Target, a bacterial 2,3-diphosphoglycerate-dependent phosphoglycerate mutase: MQLVLNGWHKNVQIFTDSRIRERDYGDLTGLNKDALARIDPKDFELWHRSYDTPPPNGESIKNVEVRVLDFLNEIIPTWEKDDIIFISTHGNSIRPMRRYFEHLSIPEMCSFEHAPGKIYSYNI

Starting design, a 68-residue minibinder: QRPKNIYLMPVDEDERKALWYRARGFSSLLRRLYRRIEEFNKREDSEEGRKEFAKFFKEFIEDALEAQ

Co-folded model of the target and the binder:
């Protein structure tokens, strides 16, 4: 039996936005992060959870926050009270979103560990 | 008490595109989606529960993308 979802398209809009894409790891793109941490732990620590330090040719967490906040500041005023909003993105874009909605400090934003499958929810 | 209306949904798969969506207007389907998310958030965290929700949500998103 077909899911009831066949009729919902008129009430749900789906968007992409480059500002909420995964953190750019630059030269380290596609490499195993656990292996990088074992091979060169000092270098890994300099960029992985540091706010200001990017991997070579990549983004720091601060860089991601700048573009994510730009997105939120543009998009949130377009939301209506009865809207239901889902944002599906990668962990390092979730960090500044949690900071925005929960008022996390920069250290809290950078240090928390995602629980797999955890969904964060808020009212606005 | 007013239900939550903003959900941040982390993805673990590197190939999964980042996206957001807005559900606007009355729909029994959206009420079912909302209830399913609330039920998931009330359960104790378990790998089985996360897999069940991920499967449900993937089907929901894939159906929506095919309709566009």
């Amino acid at each position: 039996m077909q899911l009831v979802l066949n009729g919902w398209h008129k009430n749900v809009q789906i968007f992409t936005d480059s500002r909420i894409r995964e953190r750019d790891y630059g030269d380290l793109t596609g490499l195993n992060k656990d292996a990088l941490a074992r091979i060169d732990p000092k270098d890994f620590e300099l960029w992985h959870r540091s706010y200001d330090t990017p991997p070579p040719n990549g983004e720091s967490i601060k860089n991601v926050e700048v573009r994510v906040l730009d997105f939120l500041n543009e998009i949130i005023p377009t939301w209506e009270k009865d809207d239901i909003i889902f944002i599906s993105t990668h962990g390092n874009s979730i960090r500044p979103m949690r900071r925005y909605f929960e008022h996390l400090s920069i250290p809290e934003m950078c240090s928390f560990e995602h629980a797999p499958g955890k969904i964060y929810s808020y009212n606005i | 008490q007013r239900p939550k209306n903003i959900y941040l949904m982390p993805v673990d798969e590197d190939e999964r595109k980042a996206l957001w969506y807005r559900a606007r207007g009355f729909s029994s389907l959206l009420r079912r989606l909302y209830r399913r998310i609330e039920e998931f958030n009330k359960r104790e965290d378990s790998e089985e529960g996360r897999k069940e929700f991920a499967k449900f949500f993937k089907e929901f998103i894939e159906d929506a993308l095919e309709a566009q």

The site is a largely hydrophobic set of target strands. The binder's first strand (residues 5–10) pairs with target Ile85–Thr89 and Tyr120–Tyr122. Its second (19–23) pairs with target Gln13–Phe15 and Ile84–Ser88. Two binder helices add contacts around target Trp8, Phe86 and Ile119.

All structures and binding outcomes here are computed predictions, not measurements. Each step makes substitutions in the incumbent, the best binder so far.

## Step 1: Both strands and the first helix

Does the p.Asn5Met, p.Ala23Met, p.Leu29Val, p.Asn41Gln variant bind the target more tightly than the starting design does?

Prediction: No, about as tightly. Met5 lacks the amide with which Asn5 hydrogen-bonds to the target backbone at Lys81, Asp83 and Ile124. Meanwhile, Met23 adds packing against target Val12 and Ile84, Gln41 bonds to target Ser121, and Val29 still meets target Trp8. Gains and losses may cancel, and the starting design stays.

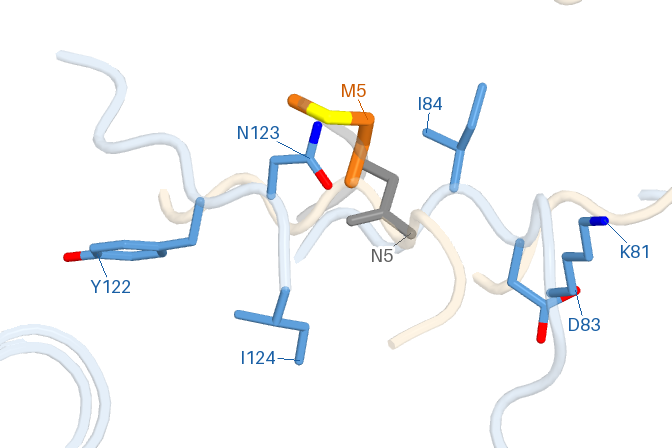
The p.Asn5Met site near target Lys81, Asp83 and Ile124, with the old side chain gray, the new one orange and target residues blue. These views use one predicted model apiece and draw its polar contacts as dashes; the discussion ignores those that don't recur across predictions.

## Step 2: Positions 8, 9 and 21

Is binding preserved in the p.Leu8Ile, p.Met9Ile, p.Tyr21Phe variant?

Prediction: Preserved and improved. Ile8 keeps target Met97, Phe101 and Tyr122, trading packing on Ile87 and Tyr120 for Ile94. Ile9 loses target Phe86 but gains a backbone hydrogen bond to Ser88. Phe21, like the tyrosine, rests against target Ile14 and Phe86. Isoleucine's beta-branching favors strands and may help, though the contributions cannot be separated. All three carry forward.

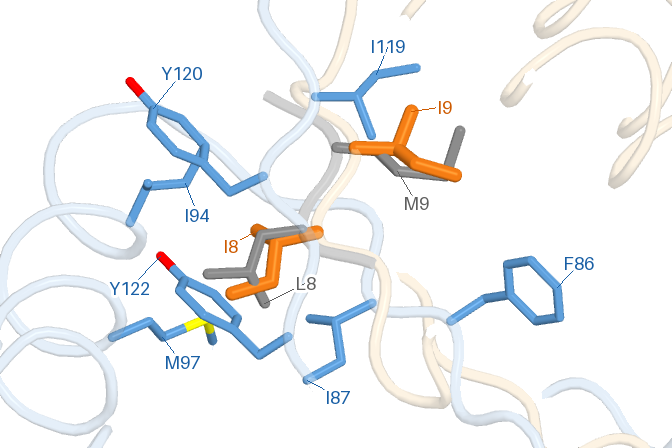
The p.Leu8Ile and p.Met9Ile sites with target Phe86, Ile94, Met97 and Ile119.

## Step 3: Along the first strand

Is binding preserved, improved or reduced following p.Ile6Ser, p.Ile8Trp, p.Ile9Met and p.Val11Ser?

Prediction: Greatly reduced, with no reliable bound structure. In the incumbent, Ile6 and Ile8 lie against target Phe101 and Tyr122, Ile9 against Ile119, and Val11 against Thr89 and His90. The serines remove hydrophobic surface, and tryptophan may be too bulky. Met9 is a less likely cause, since the starting design carries it.

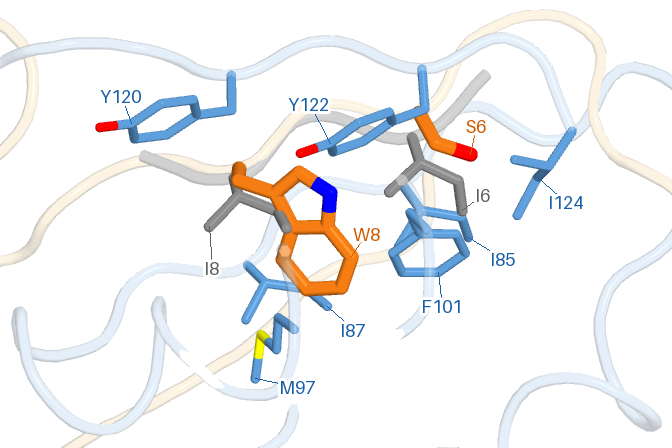
The p.Ile8Trp and p.Ile6Ser sites with target Met97, Phe101, Tyr122 and Ile124.

## Step 4: Positions 19, 24 and 65

Does the p.Leu19Met, p.Arg24Tyr, p.Leu65Tyr variant bind more tightly than the incumbent does?

Prediction: No, less tightly. Tyr24 reaches target Asn11 and Gln13 but gives up the arginine's salt bridges with Glu80 and Asp83. Tyr65 loses the leucine's packing on target Leu5 and Ile14, and Met19 touches target Thr16 instead of Ile14. Lost charge pairing and looser packing could both matter. The incumbent stays.

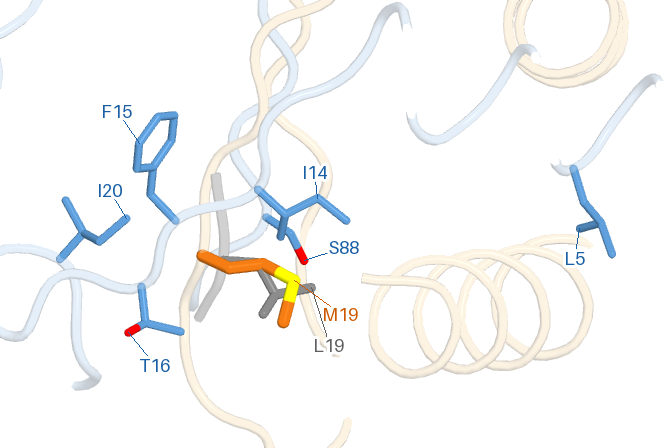
The p.Leu19Met site with target Ile14, Thr16 and Ser88.

## Step 5: Position 40

Is binding preserved in the p.Phe40Tyr variant?

Prediction: Yes, and improved. On the first helix, Phe40 lies against target Ile119. Tyrosine keeps that contact and also packs against target Gly117, hydrogen-bonding to its backbone. The added hydroxyl probably explains the gain, supplying a polar partner without sacrificing the ring. Tyr40 carries forward.

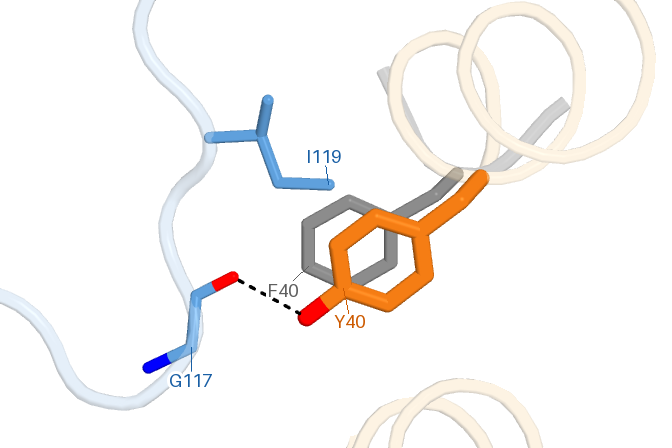
The p.Phe40Tyr site with target Gly117 and Ile119.

## Step 6: Position 4

Is binding preserved, improved or reduced following p.Lys4Ile?

Prediction: Preserved. In the binder's N-terminal loop, Lys4 lies along target Ser121–Asn123. Ile4 instead meets target Trp79, Glu80 and Asp83 and pairs with the Ile124 backbone, while binder Asn5 loses its bonds to target Tyr122 and Ile124. The terminus seems to exchange one comparable arrangement for another, and Lys4 stays.

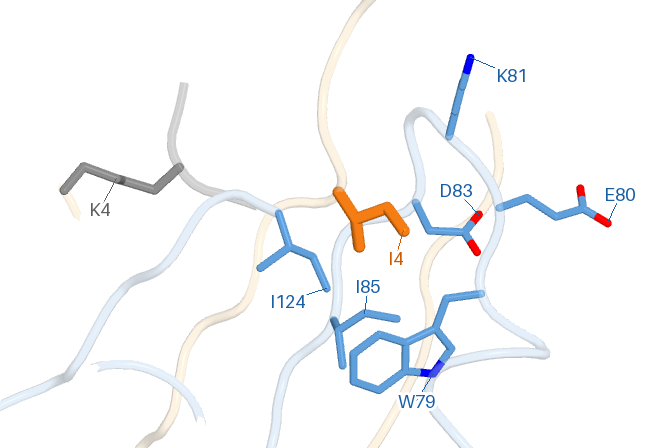
The p.Lys4Ile site with target Trp79, Glu80, Asp83 and Ile124, the old binder overlaid on the new pose.

## Step 7: The first strand and position 24

Does the p.Ile6Arg, p.Ile8His, p.Ile9Asn, p.Arg24Asn variant bind more tightly than the incumbent does?

Prediction: No, far less tightly, and no dependable pose emerges. The incumbent's isoleucines cover target Ile94, Met97, Phe101, Ile119 and Ile124, where polar or charged replacements would likely be costly to bury. Asn24 also lacks the charge that pairs with target Glu80 and Asp83. No one substitution can be singled out.

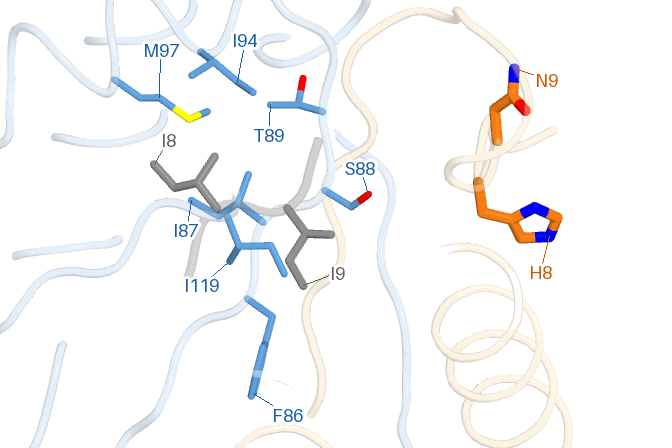
The p.Ile8His and p.Ile9Asn sites with target Phe86, Ile94 and Met97, the variant overlaid on the earlier design's pose.

## Step 8: Position 61

Is binding preserved in the p.Ile61Val variant?

Prediction: Yes, essentially preserved. On the second helix, Ile61 packs against target Ile14, which the shorter valine only grazes. That contact appears to contribute little, and the incumbent keeps Ile61.

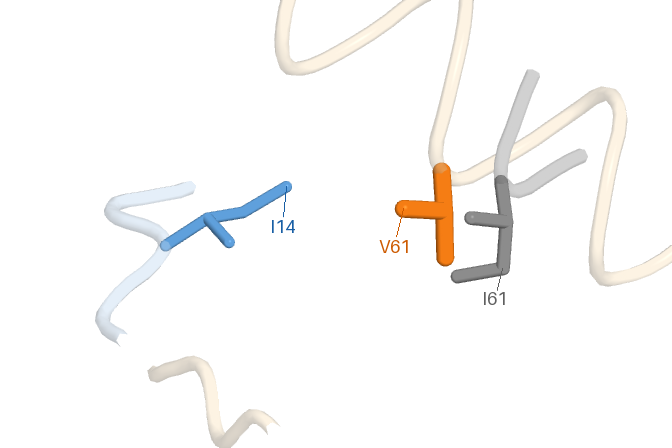
The p.Ile61Val site beside target Ile14.

## Step 9: Position 3

Is binding preserved, improved or reduced following p.Pro3Asn?

Prediction: Preserved. Pro3 merely brushes target Asn123, and asparagine is similarly loose beside target Lys81 and Asn123. Neither engages the target firmly, which probably explains the indifference. Pro3 stays.

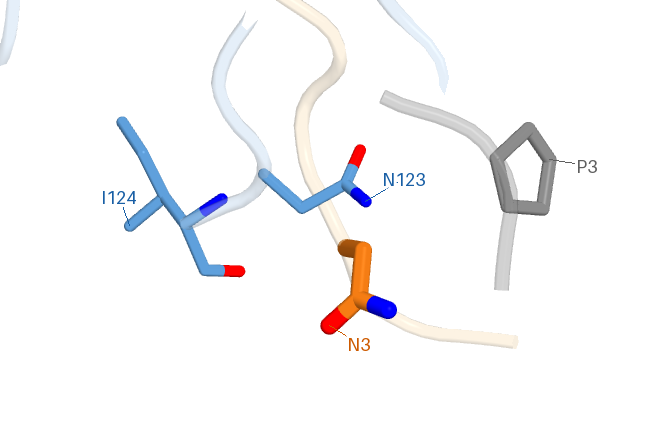
The p.Pro3Asn site with target Asn123 and Ile124, the old binder overlaid on the new pose.

## Step 10: Positions 2, 8, 19 and 64

Does the p.Arg2Leu, p.Ile8Leu, p.Leu19Val, p.Ala64Val variant bind more tightly than the incumbent does?

Prediction: No, about as tightly. Position 2 has little target contact either way. Leu8 regains packing on target Ile87 and Tyr120 but leaves Ile94 and Phe101. Val19 and Val64 both maintain contact with target Ile14. These conservative exchanges at the interface suggest that isoleucine is not essential at position 8. None is kept.

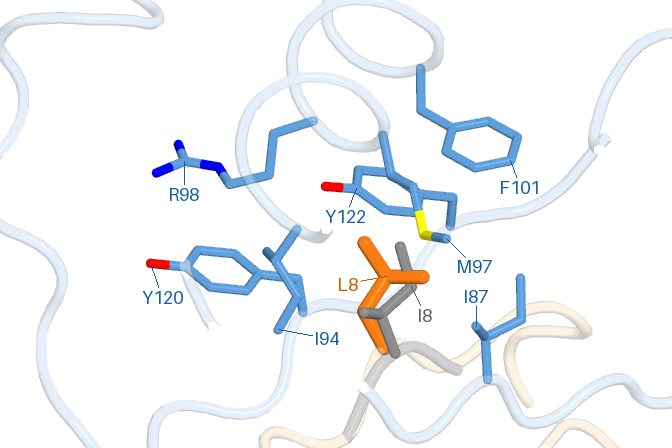
The p.Ile8Leu site with target Ile87, Ile94, Met97, Phe101 and Tyr120.

## Step 11: Position 30

Is binding preserved in the p.Leu30Ala variant?

Prediction: Preserved and improved. On the first helix, Leu30 presses against target Phe86, whereas alanine only skims Ile84 and Phe86. Elsewhere, binder Pro3, Asn5 and Lys17 gain packing on target Ile84, Ile124 and Thr16, respectively. The local contacts do not explain the gain, though a smaller side chain may let the binder settle better. Ala30 carries forward.

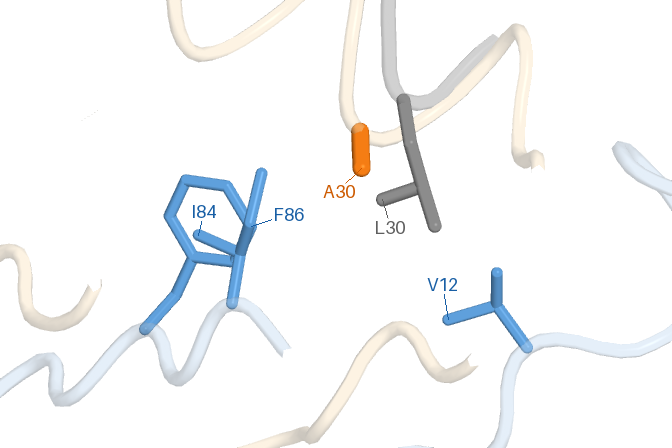
The p.Leu30Ala site with target Val12, Ile84 and Phe86.

## Step 12: Position 23

Is binding preserved, improved or reduced following p.Ala23Glu?

Prediction: Sharply reduced. Glu23 keeps the second strand's backbone pairing with target Ile84 and adds contact with Val12. Methionine reaches Val12 too, in the neutral variant of step 1, so size seems a lesser problem than placing a negative charge among hydrophobic side chains. Ala23 stays.

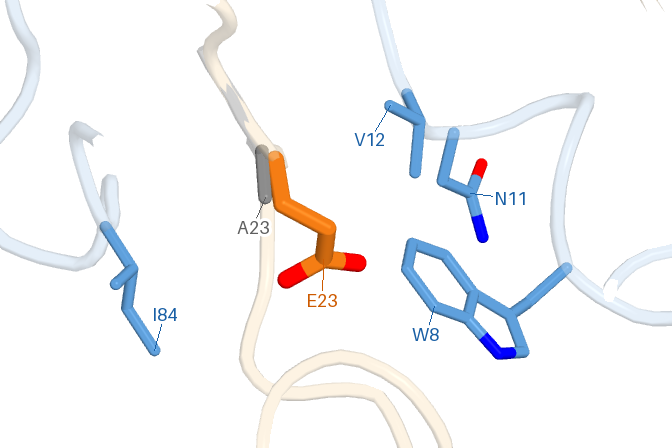
The p.Ala23Glu site with target Val12 and Ile84.

## Step 13: Positions 5, 26, 37 and 53

Does the p.Asn5Leu, p.Phe26Met, p.Ile37Tyr, p.Phe53Leu variant bind more tightly than the incumbent does?

Prediction: No, much less tightly. Leu5 loses the asparagine's hydrogen bonds to target Tyr122 and Ile124. Tyr37 bonds to target Ser121 but abandons the isoleucine's packing on Phe86 and Ile119. Leu53 retains target Ile119, and position 26 has little contact either way. Since step 1 tolerates losing Asn5, position 37 is a plausible but unproven cause. The incumbent stays.

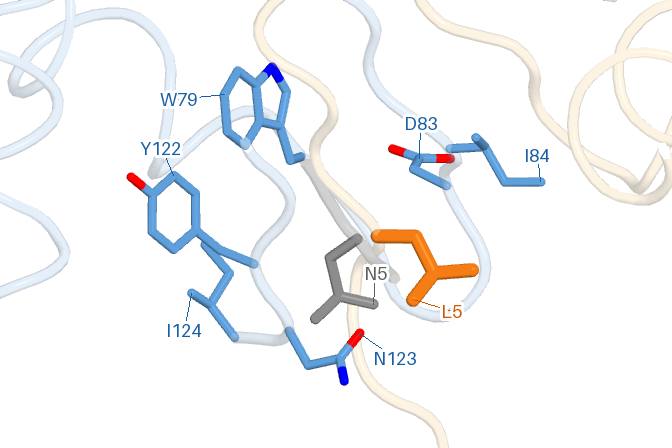
The p.Asn5Leu site with target Asp83, Ile84, Tyr122 and Ile124.

## Step 14: Positions 18, 20, 29 and 63

Is binding preserved in the p.Ala18Pro, p.Trp20Ile, p.Leu29Ala, p.Asp63Glu variant?

Prediction: Yes, and improved. Pro18 adds a backbone hydrogen bond to target Thr16 and packing on Arg21. Binder Ile20 keeps the tryptophan's contacts with target Phe15, Ile20, Phe71 and Ile87, exchanging Ile75 for Thr16. Ala29 meets target Trp8 instead of Val12, and the longer Glu63 now reaches Trp8 too. A stiffer loop and a strand-favoring isoleucine may help, but the credit belongs to the set. All four carry forward.

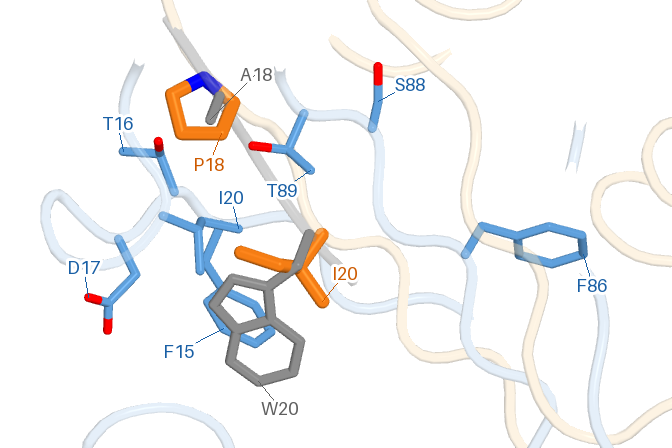
The p.Trp20Ile and p.Ala18Pro sites with target Phe15, Thr16, Ile20 and Thr89.

## Step 15: Position 8

Is binding preserved, improved or reduced following p.Ile8Met?

Prediction: Preserved. Methionine keeps the isoleucine's contacts with target Met97, Phe101 and Tyr122, and packs on Tyr120 in place of Ile94. This pocket appears to accept medium-sized hydrophobic side chains of several shapes. Ile8 stays.

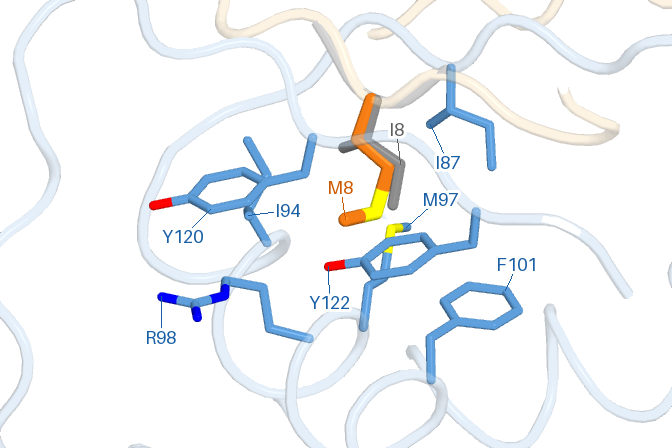
The p.Ile8Met site with target Ile94, Met97, Phe101, Tyr120 and Tyr122.

## Step 16: Positions 8, 10, 37 and 67

Does the p.Ile8Leu, p.Pro10Leu, p.Ile37Leu, p.Ala67Arg variant bind more tightly than the incumbent does?

Prediction: No, far less tightly. The first strand slips by two residues. Leu10 leaves the proline's place against target Gly117–Ile119 for the pocket by Met97, while Leu8 pairs with target Tyr122 instead of Tyr120. Leu37 loses target Phe86 and Ile119, and Arg67 stays on target Trp8. Leu8 is tolerated in step 10, so removing the proline, which may fix the strand's register, is a likelier trigger. The incumbent stays.

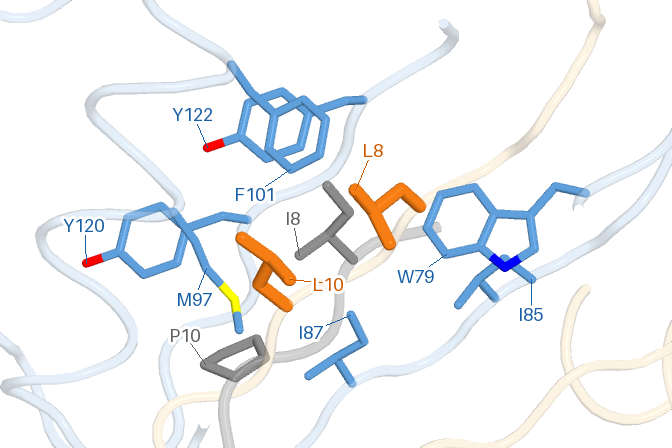
The p.Ile8Leu and p.Pro10Leu sites with target Met97, Tyr120 and Tyr122, the old binder overlaid on the new pose.

## Step 17: Positions 22, 30 and 63

Is binding preserved in the p.Arg22Phe, p.Ala30Leu, p.Glu63Ala variant?

Prediction: No, it is greatly reduced. Phe22 packs on target Phe15, Ile75 and Ile85 but forfeits the arginine's salt bridge with Asp83 and hydrogen bonds to Gln13 and Thr78. Leu30 adds contact with target Val12 yet reverses the gainful substitution of step 11, and Ala63 scarcely reaches target Trp8. Each may contribute, and none is kept.

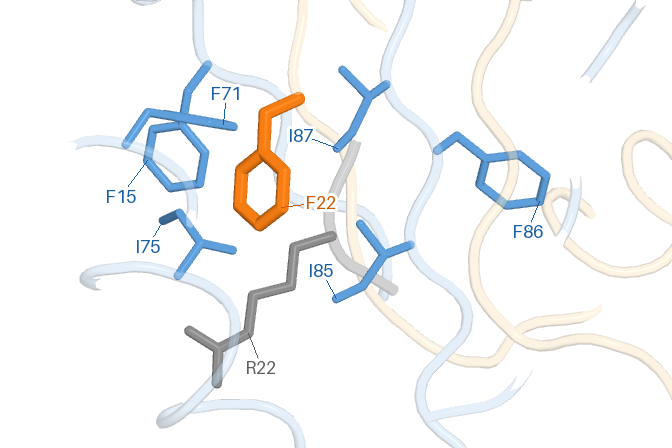
The p.Arg22Phe site with target Phe15, Ile75 and Ile85, the old binder overlaid on the new pose.

## What the target wants

The best design is the step 14 variant, which also carries the substitutions from steps 2, 5 and 11. It is predicted to bind far better than the starting design, with a confidently modelled interface.

Final design: QRPKNIYIIPVDEDERKPLIFRARGFSSAARRLYRRIEEYNKREDSEEGRKEFAKFFKEFIEEALEAQ

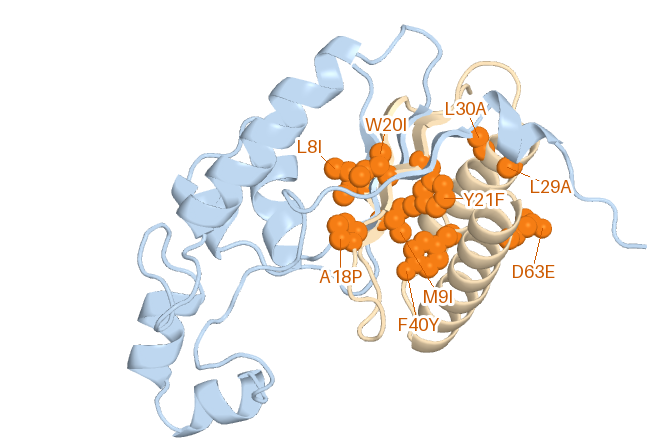
The whole final complex, with the target pale blue, the binder pale orange and side chains that differ from the start as orange spheres.

The predictions favor two binder strands paired in register with the target's and lined with hydrophobic side chains. Binder Ile6 and position 8 (isoleucine, leucine or methionine) cover the patch around target Phe101. Binder Ile9 and Phe21 meet target Phe86, and binder Ile20 lies against target Phe15 and Phe71. The best design has prolines at 10 and 18, near the strand ends.

At the edges, the predictions favor binder Arg22 and Arg24 facing target Asp83 and Glu80, although neither is tested alone. The clearest individual preferences are for tyrosine at binder position 40, bonding to target Gly117, and alanine over leucine at 30. Binder Ile37 seems worth keeping against target Phe86 and Ile119, while positions 3, 4 and 61 tolerate the substitutions tried.

The predictions disfavor glutamate at binder position 23. With less certainty, because the substitutions come in groups, they also disfavor polar or very bulky residues at 6 and 8, a polar residue at 9, and the loss of Pro10 or either edge arginine.